A lysine on one of the target's helices is the most distinctive residue of this site, with two antibody aspartates pairing with its charge and a tryptophan lying against it. The target is the ligand-binding domain of an AsnC/Lrp transcription regulator from Nitrososphaerota. The binder is an antibody Fv with a heavy chain (HC) and a light chain (LC), each numbered sequentially. All structures and outcomes here are computed predictions, judged at the interface, and none is measured.

Target sequence: MTITVILHIYVESNKLENVCKLLNSMHEVSDVFEVTGDYDVIAVMEAESVSKFREILKTDLLKIEGIKAITSSIVLHTHKRNGEVLEV

Starting design: VH: EVQLVESGGNLVQPGGSLRLSCEVSGFKIGKYLMSWVRQAPGQGLEWLSIIWTDGDTYYAESVKDRFTISRPDSKNTLYLQMNSLRAEDTGTYFCARLRPGSGLYMDVWGQGTTVTVSS VL: DIQMTQSPSSLSASVGDRVTITCQASQDIIDGLNWYQQKPGKAPKLLIYGADILHTGVSSKFSGSGSGTHFTLTISSLQPEDIATYYCQQGDYDGLSFGGGTKVEIK

Co-folded model of the target and the binder:
């Protein structure tokens, strides 16, 4: 029923703490990671549907001050979570 | 269905104390920002306090040091402890749920509870 | 503190009229401006957030515009059910504030 989306977030250098605080305050967001590499933050979220995710992306996520760009990946299948292999 | 129900409004003398409650159903209170807003009779809305998901709290200057917002996780209930009450604290008190965006906005409101501070 | 100045404080218009309410912030708030409707004896209801985003379930007769310090709420065709007081609100993370309200009536 729900979908899982991985967000790759590019953040203005002086806005990282603010962006993370706001992401932490969204009930749809289950994980927020400050990371090295091409992006600054990786977040994991749950949504009821692709259309609901698109709504949250446009109206809430992209409106957060300090976010330069978001690339999203919709999870097709979860093989392992929290150290446990999930059955198909 | 998401609902916020305030209670605890009463008649109280100046200098007194009162605790308001906001019972939440349809969501877990700890996953959202929550706020109290009041409205004096015939007047506009006045923001009072906010509690963040991480427990950080902020207050309007008019109630700072007199009011305390809290939400013990075990009760799914928001509280406002009001001390040293004054006549100007008379009004209807609403709880509201907030979401972040380009600024904080209140997507769900309770119906309010009435506080009267009078001798 | 960010002060919100809302105008007019009241207005009276005919059924079917286009109504415009303005809100001015004392500081640049980009698009962090929200609009609420409050009918007599009722709790406020969110209409628009982020200056121009219509909340789910709200009639498309309501629209918002503006950025920076100047914002407007437009009711495209006023109806009797739109009699209410309308409030703007800025949502800064350190402290929120409301405009003084605009009472809308029908002639």
């Amino acid at each position: 029923m729900t979908i899982t989306v991985i967000l790759h977030i590019y953040v203005e250098s002086n806005k990282l703490e603010n962006v993370c605080k706001l992401l932490n305050s969204m009930h749809e967001v289950s994980d927020v990671f400050e990371v090295t590499g091409d992006y600054d933050v990786i977040a994991v979220m749950e949504a009821e549907s692709v259309s609901k995710f698109r709504e949250i992306l446009k109206t809430d996520l992209l409106k957060i001050e300090g976010i330069k760009a978001i690339t999203s990946s919709i999870v097709l299948h979860t093989h392992k979570r929290n150290g446990e292999v999930l059955e198909v | 269905e998401v609902q916020l129900v305030e209670s605890g409004g009463n008649l109280v003398q100046p200098g007194g104390s009162l605790r308001l409650s906001c019972e939440v159903s349809g969501f877990k209170i700890g996953k959202y920002l929550m706020s109290w807003v009041r409205q004096a009779p015939g007047q506009g809305l006045e923001w009072l306090s906010i509690i963040w998901t991480d427990g950080d709290t902020y207050y309007a200057e008019s109630v700072k040091d007199r009011f305390t917002i809290s939400r013990p996780d075990s009760k799914n209930t928001l509280y406002l402890q009001m001390n040293s009450l004054r006549a100007e604290d008379t009004g209807t008190y609403f709880c509201a749920r907030l979401r972040p965006g380009s600024g904080l906005y209140m997507d769900v409101w309770g119906q309010g509870t009435t506080v009267t501070v009078s001798s | 503190d960010i002060q919100m100045t809302q105008s007019p404080s009241s207005l009276s218009a005919s059924v079917g009229d286009r109504v415009t309410i303005t809100c001015q912030a004392s500081q640049d708030i980009i698009d962090g401006l929200n609009w609420y409707q409050q009918k007599p004896g009722k709790a406020p209801k969110l209409l628009i957030y982020g200056a121009d985003i219509l909340h789910t379930g709200v009639s498309s007769k309501f629209s918002g515009s503006g950025s920076g310090t100047h914002f407007t709420l437009t009711i495209s065709s006023l109806q009797p059910e739109d009699i209410a007081t309308y409030y703007c609100q800025q949502g800064d993370y350190d402290g929120l504030s409301f405009g003084g309200g605009t009472k809308v009536e029908i002639k």

The lysine is target K21, met by HC D54, D56 and W52. Nearby, target L22 offers a hydrophobic surface, and S25 leads into a loop carrying H27 and E28. Another helix presents T59, D60 and K63. Each trial mutates the current lead and is compared with it.

The first trial is LC I30N, in CDR-L1, where the isoleucine only grazes target E65. The mutation is predicted to bind better and becomes the current lead. The asparagine makes no steady contact with the target, and HC T53 loses its hydrogen bond to target S25, so the contacts do not explain the gain.

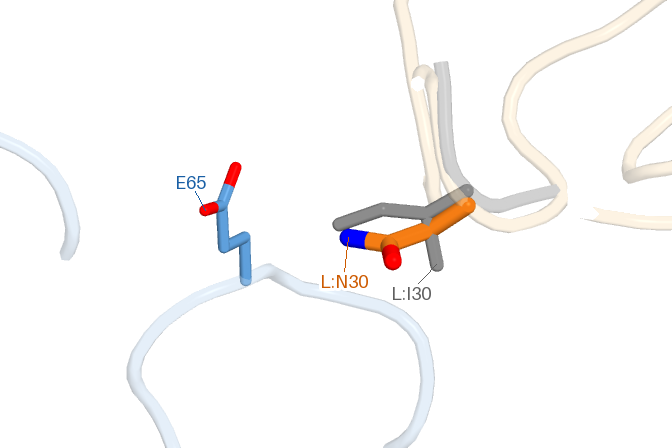
LC I30N near target E65, with the old side chain in gray, the new one in orange and target residues in blue. Only one of the repeated predictions is pictured each time, with dashes for its possible hydrogen bonds; the text follows the consensus of the predictions, so the two can differ.

The second trial combines HC Y32F and HC G101D. Y32, in CDR-H1, rests against target H27 and hydrogen-bonds to it, while G101, in CDR-H3, brushes target D60, K63 and I64. The pair scores far below the current lead and is dropped. The calculation cannot place this variant reliably. Phenylalanine lacks the tyrosine hydroxyl, and the aspartate would bring a negative charge close to target D60, so either mutation could be responsible.

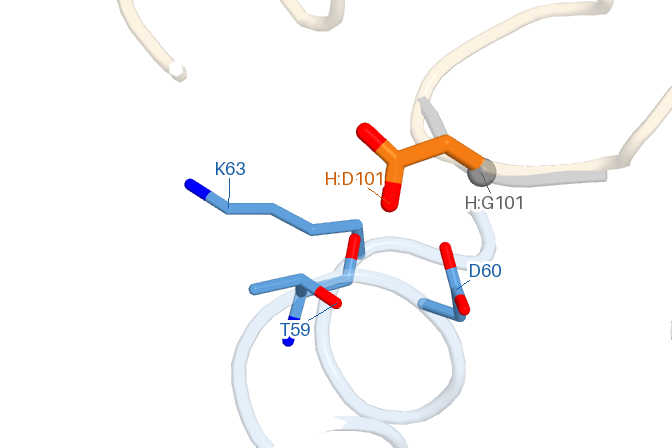
HC G101D laid onto the earlier design's pose, with target T59, D60 and K63.

Next comes LC Y49K, at a framework position where the tyrosine lies against target T59 and hydrogen-bonds to it. This variant ranks far higher and becomes the current lead. The lysine still hydrogen-bonds to T59 and adds a salt bridge with target D60. HC Y105 gains packing against D60 and HC R99 a hydrogen bond to target H27, while LC Y93 loses touch with target N18. The likely reason for the gain is that a flexible, positive side chain can serve both the threonine and the neighboring acid.

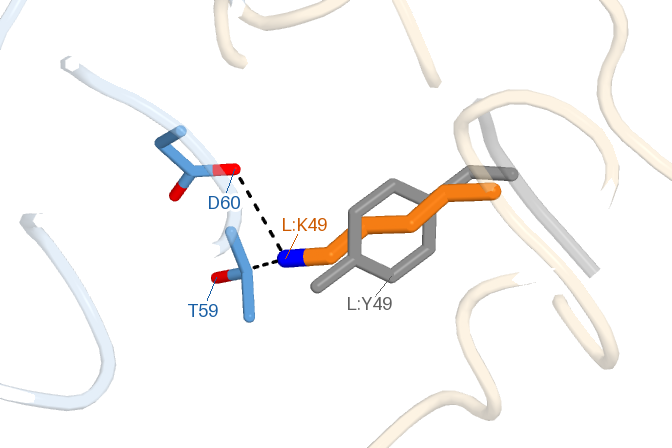
LC Y49K with target T59 and D60.

The fourth trial pairs HC D54P with HC R99S. D54, in CDR-H2, forms a salt bridge with target K21. R99, in CDR-H3, forms salt bridges with target E28 and D60 and hydrogen-bonds to H27. The combination is strongly disfavored by the calculation and is set aside. No dependable binding arrangement emerges. Both replacements remove a charge that had a partner, and proline also restricts the backbone, but their separate costs are unknown.

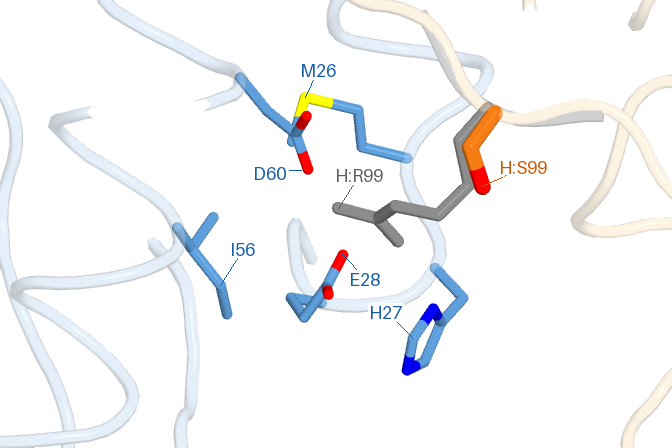
HC R99S laid onto the earlier design's pose, with target M26, H27, E28, I56 and D60.

HC L33Y changes a CDR-H1 leucine that sits against target S25. It is predicted to bind much worse, and the leucine stays. The position of the antibody on the target becomes uncertain. A rigid aromatic ring may need more room than is available so close to the helix.

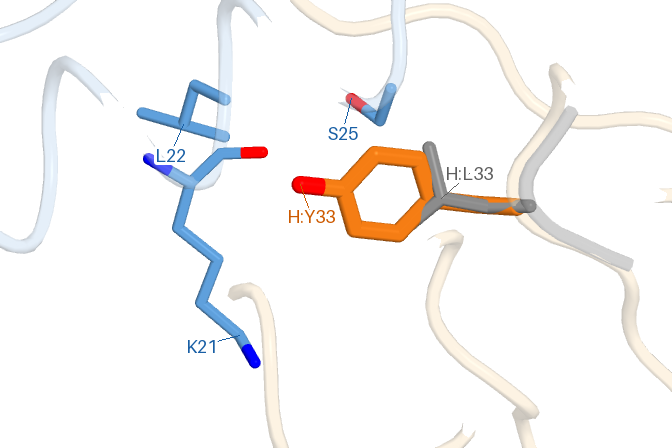
HC L33Y laid onto the earlier design's pose, with target K21, L22 and S25.

The sixth trial, HC W52D, replaces the CDR-H2 tryptophan that covers target K21, L22 and S25. The variant scores far below the current lead and is not kept. The aspartate touches K21 and forms a salt bridge with it, but no longer reaches L22 or S25. Two hydrogen bonds also disappear, from HC T53 to the backbone of target N24 and from HC R99 to target H27. Since K21 already has two acidic partners, a third probably cannot repay the loss of a broad, largely nonpolar surface.

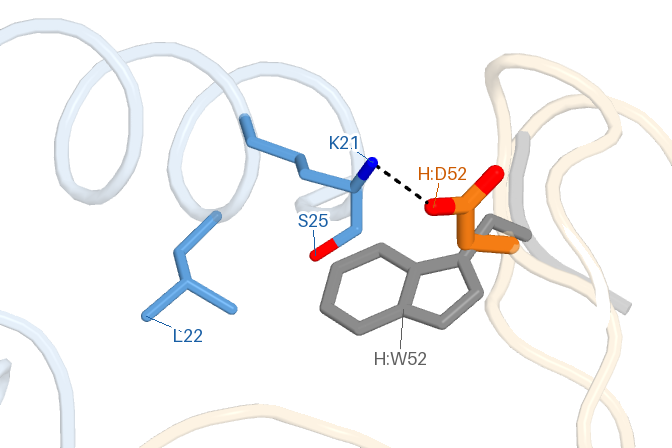
HC W52D with target K21, L22 and S25.

HC W52E puts a longer acid in place of the same tryptophan, with its contacts to target K21, L22 and S25. This mutation is expected to hurt badly, so W52 remains. Here the calculation does not settle on a trustworthy complex. Taken together, the two acids suggest that this position needs the ring's coverage more than it needs charge.

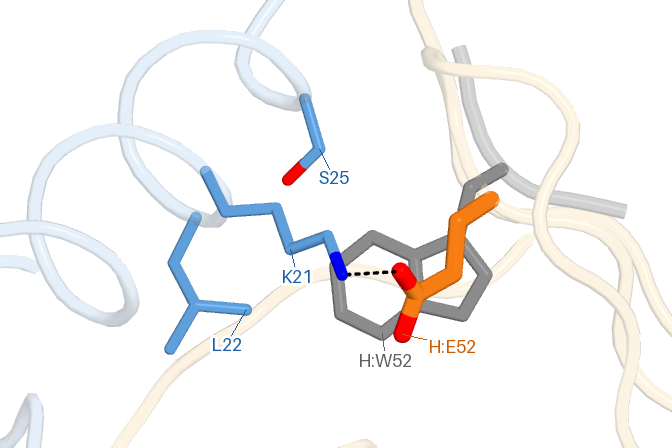
HC W52E with target K21, L22 and S25.

In the eighth trial, LC K49R exchanges the lysine that hydrogen-bonds to target T59 and pairs with D60. The arginine variant ranks lower, and lysine is retained. Arginine makes both of the same interactions, so the contacts leave the difference unexplained. Its broad guanidinium group may fit less comfortably than lysine's compact amine.

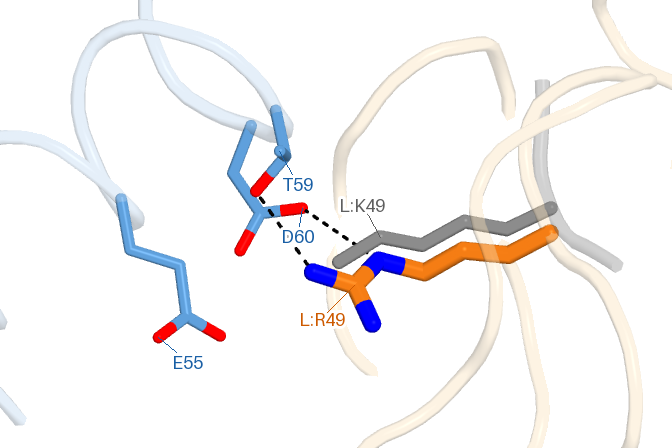
LC K49R with target E55, T59 and D60.

HC G101N adds a side chain where glycine skims target D60, K63 and I64. It scores about level with the current lead, which stays as it is. The asparagine hydrogen-bonds to the backbone of target T59 and lies against D60 and K63. HC S102 also gains packing and a backbone-to-backbone hydrogen bond with K63, but HC P100 loses contact with target L22. The gains on one helix may be offset by that hydrophobic loss on the other, a reminder that extra contacts need not improve a design.

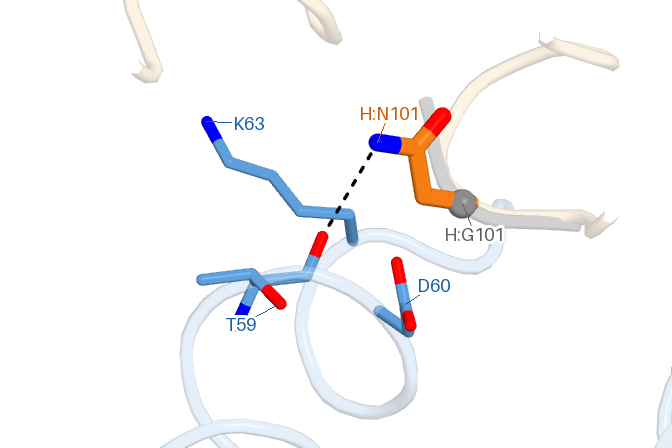
HC G101N with target T59, D60 and K63.

The tenth trial is HC T53N, in CDR-H2. The threonine hydrogen-bonds to the backbone of target N24 and rests on S25. The mutation is disfavored by the calculation and left behind. Asparagine preserves both contacts and LC Y93 regains target N18, while HC R99 loses its hydrogen bond to target H27. The cause is unclear, though the shorter, branched threonine may hold this loop in a more suitable position.

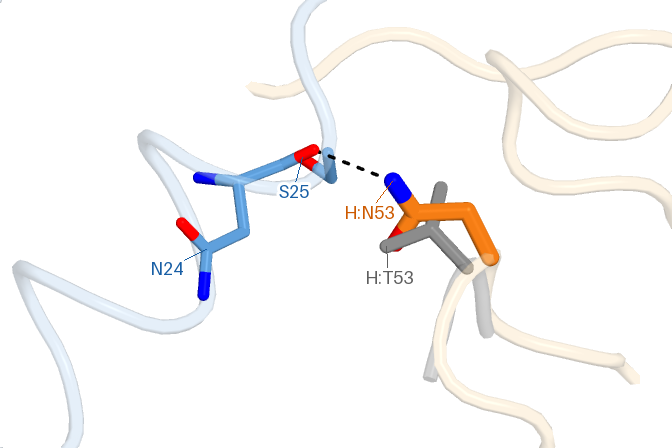
HC T53N with target N24 and S25.

LC K49H places a histidine where lysine has its hydrogen bond to target T59 and its salt bridge with D60. The variant is predicted to bind worse and is discarded. Histidine touches T59 but makes neither polar interaction, and HC Y105 loses its packing against D60. Being shorter and mostly uncharged at neutral pH, histidine probably cannot engage the acid. Across the four residues seen here, reaching D60 with a positive charge seems useful, although arginine shows that shape may matter too.

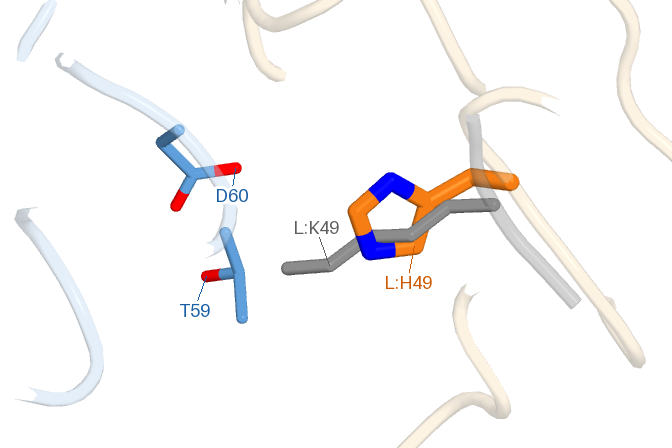
LC K49H with target T59 and D60.

The twelfth trial joins HC R99K with HC G101D. R99 links target H27, E28 and D60, and G101 has only glancing contact with D60, K63 and I64. The pair ranks far lower and is not carried forward. There is no reliable model of how it would sit on the target. Lysine keeps the charge but may struggle to span two acids, and the aspartate may be repelled by D60. G101D appears in two poorly ranked pairs, which makes it suspect, but neither pair isolates it.

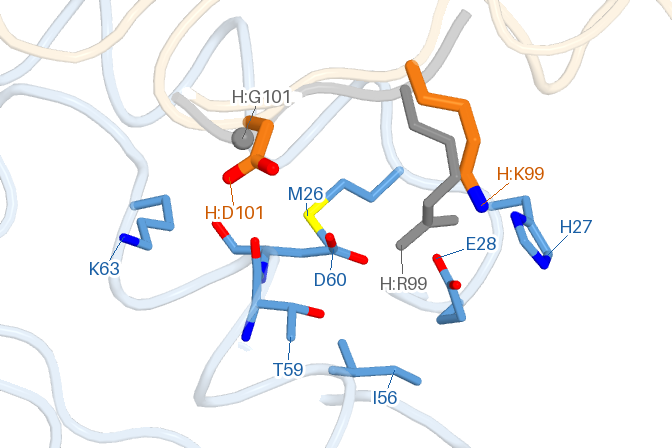
HC R99K and HC G101D with target M26, H27, E28, I56, T59, D60 and K63.

HC L33F returns to the leucine that contacts target S25. It scores far below the current lead and is rejected. As with tyrosine, the predicted placement is unreliable. Phenylalanine has no hydroxyl, so the bulk of the ring is the likelier problem in both cases.

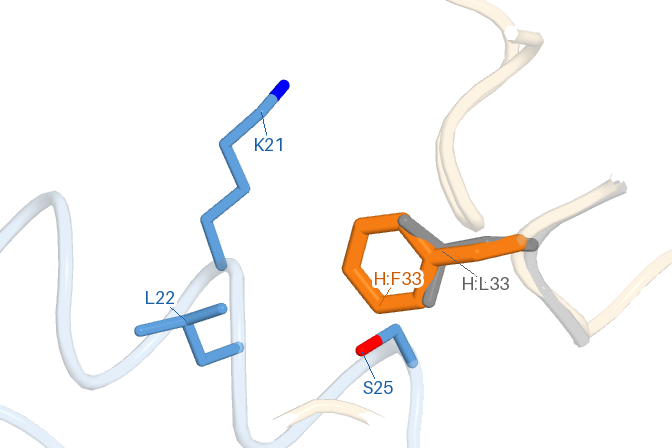
HC L33F laid onto the earlier design's pose, with target K21, L22 and S25.

HC Y105R alters a CDR-H3 tyrosine that lies against target D60 and hydrogen-bonds to it. The mutation is expected to hurt, and the tyrosine stays. Arginine forms a salt bridge with D60, but LC K49 loses its links to both T59 and D60, and HC R99 loses its hydrogen bond to target H27. With R99 and K49 already attending D60, a third positive charge probably competes with them, whereas the neutral tyrosine can share the site.

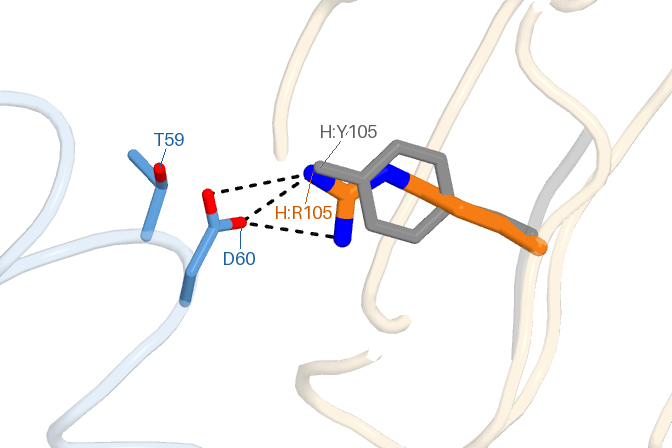
HC Y105R with target T59 and D60.

The fifteenth trial combines HC L33V and LC Y93F. L33 sits against target S25, and Y93, in CDR-L3, against target L22. The pair is favored by the calculation and becomes the current lead. Valine only just reaches S25, while the phenylalanine spreads across target N18, K21 and L22. Losing the hydroxyl may let the ring settle more fully on the helix, and the smaller valine may ease crowding. Neither mutation is tested alone, so the credit cannot be divided.

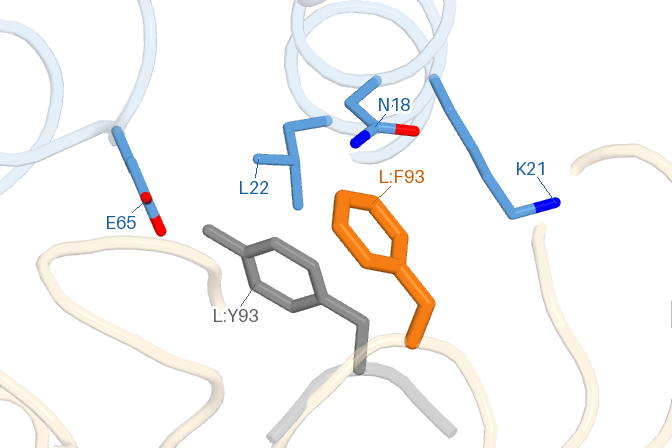
LC Y93F with target N18, K21, L22 and E65.

This lead is the best design overall, carrying LC I30N, LC Y49K, LC Y93F and HC L33V. It is predicted to bind far better than the starting design, and its interface is modelled with confidence.

Final design: VH: EVQLVESGGNLVQPGGSLRLSCEVSGFKIGKYVMSWVRQAPGQGLEWLSIIWTDGDTYYAESVKDRFTISRPDSKNTLYLQMNSLRAEDTGTYFCARLRPGSGLYMDVWGQGTTVTVSS VL: DIQMTQSPSSLSASVGDRVTITCQASQDINDGLNWYQQKPGKAPKLLIKGADILHTGVSSKFSGSGSGTHFTLTISSLQPEDIATYYCQQGDFDGLSFGGGTKVEIK

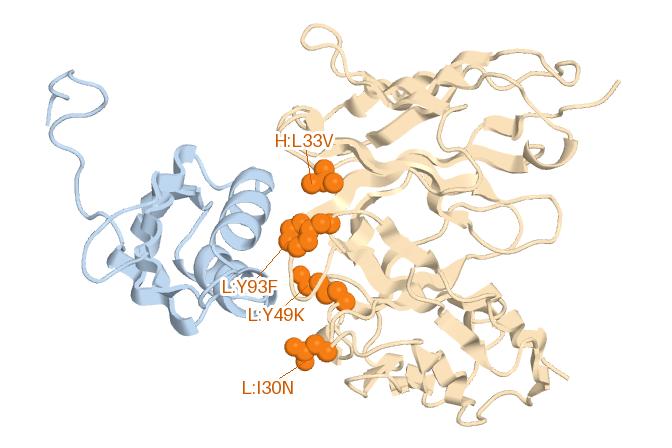
The whole final complex, with the target in pale blue, the binder in pale orange and side chains that differ from the start as orange spheres.

Against this target, the predictions favor broad aromatic coverage of the helix bearing K21 and L22, supplied by HC W52 and LC F93, with HC P100 touching L22 and M26. The design keeps acids at HC 54 and 56 for the charge of K21. Near target N24 and S25, the predictions prefer threonine at HC 53 and a modest aliphatic side chain at HC 33.

Around target D60, they favor lysine at LC 49, which also reaches T59, alongside a neutral tyrosine at HC 105. HC R99 bridges target D60 and E28, HC Y32 meets target H27, and LC D31 pairs with target K63. These three are sensible to preserve, though none is mutated alone.

The predictions argue against acids at HC 52, aromatic rings at HC 33 and another positive charge at HC 105, and more tentatively against aspartate at HC 101. A new salt bridge looks worthwhile here when it leaves the neighboring interactions largely intact.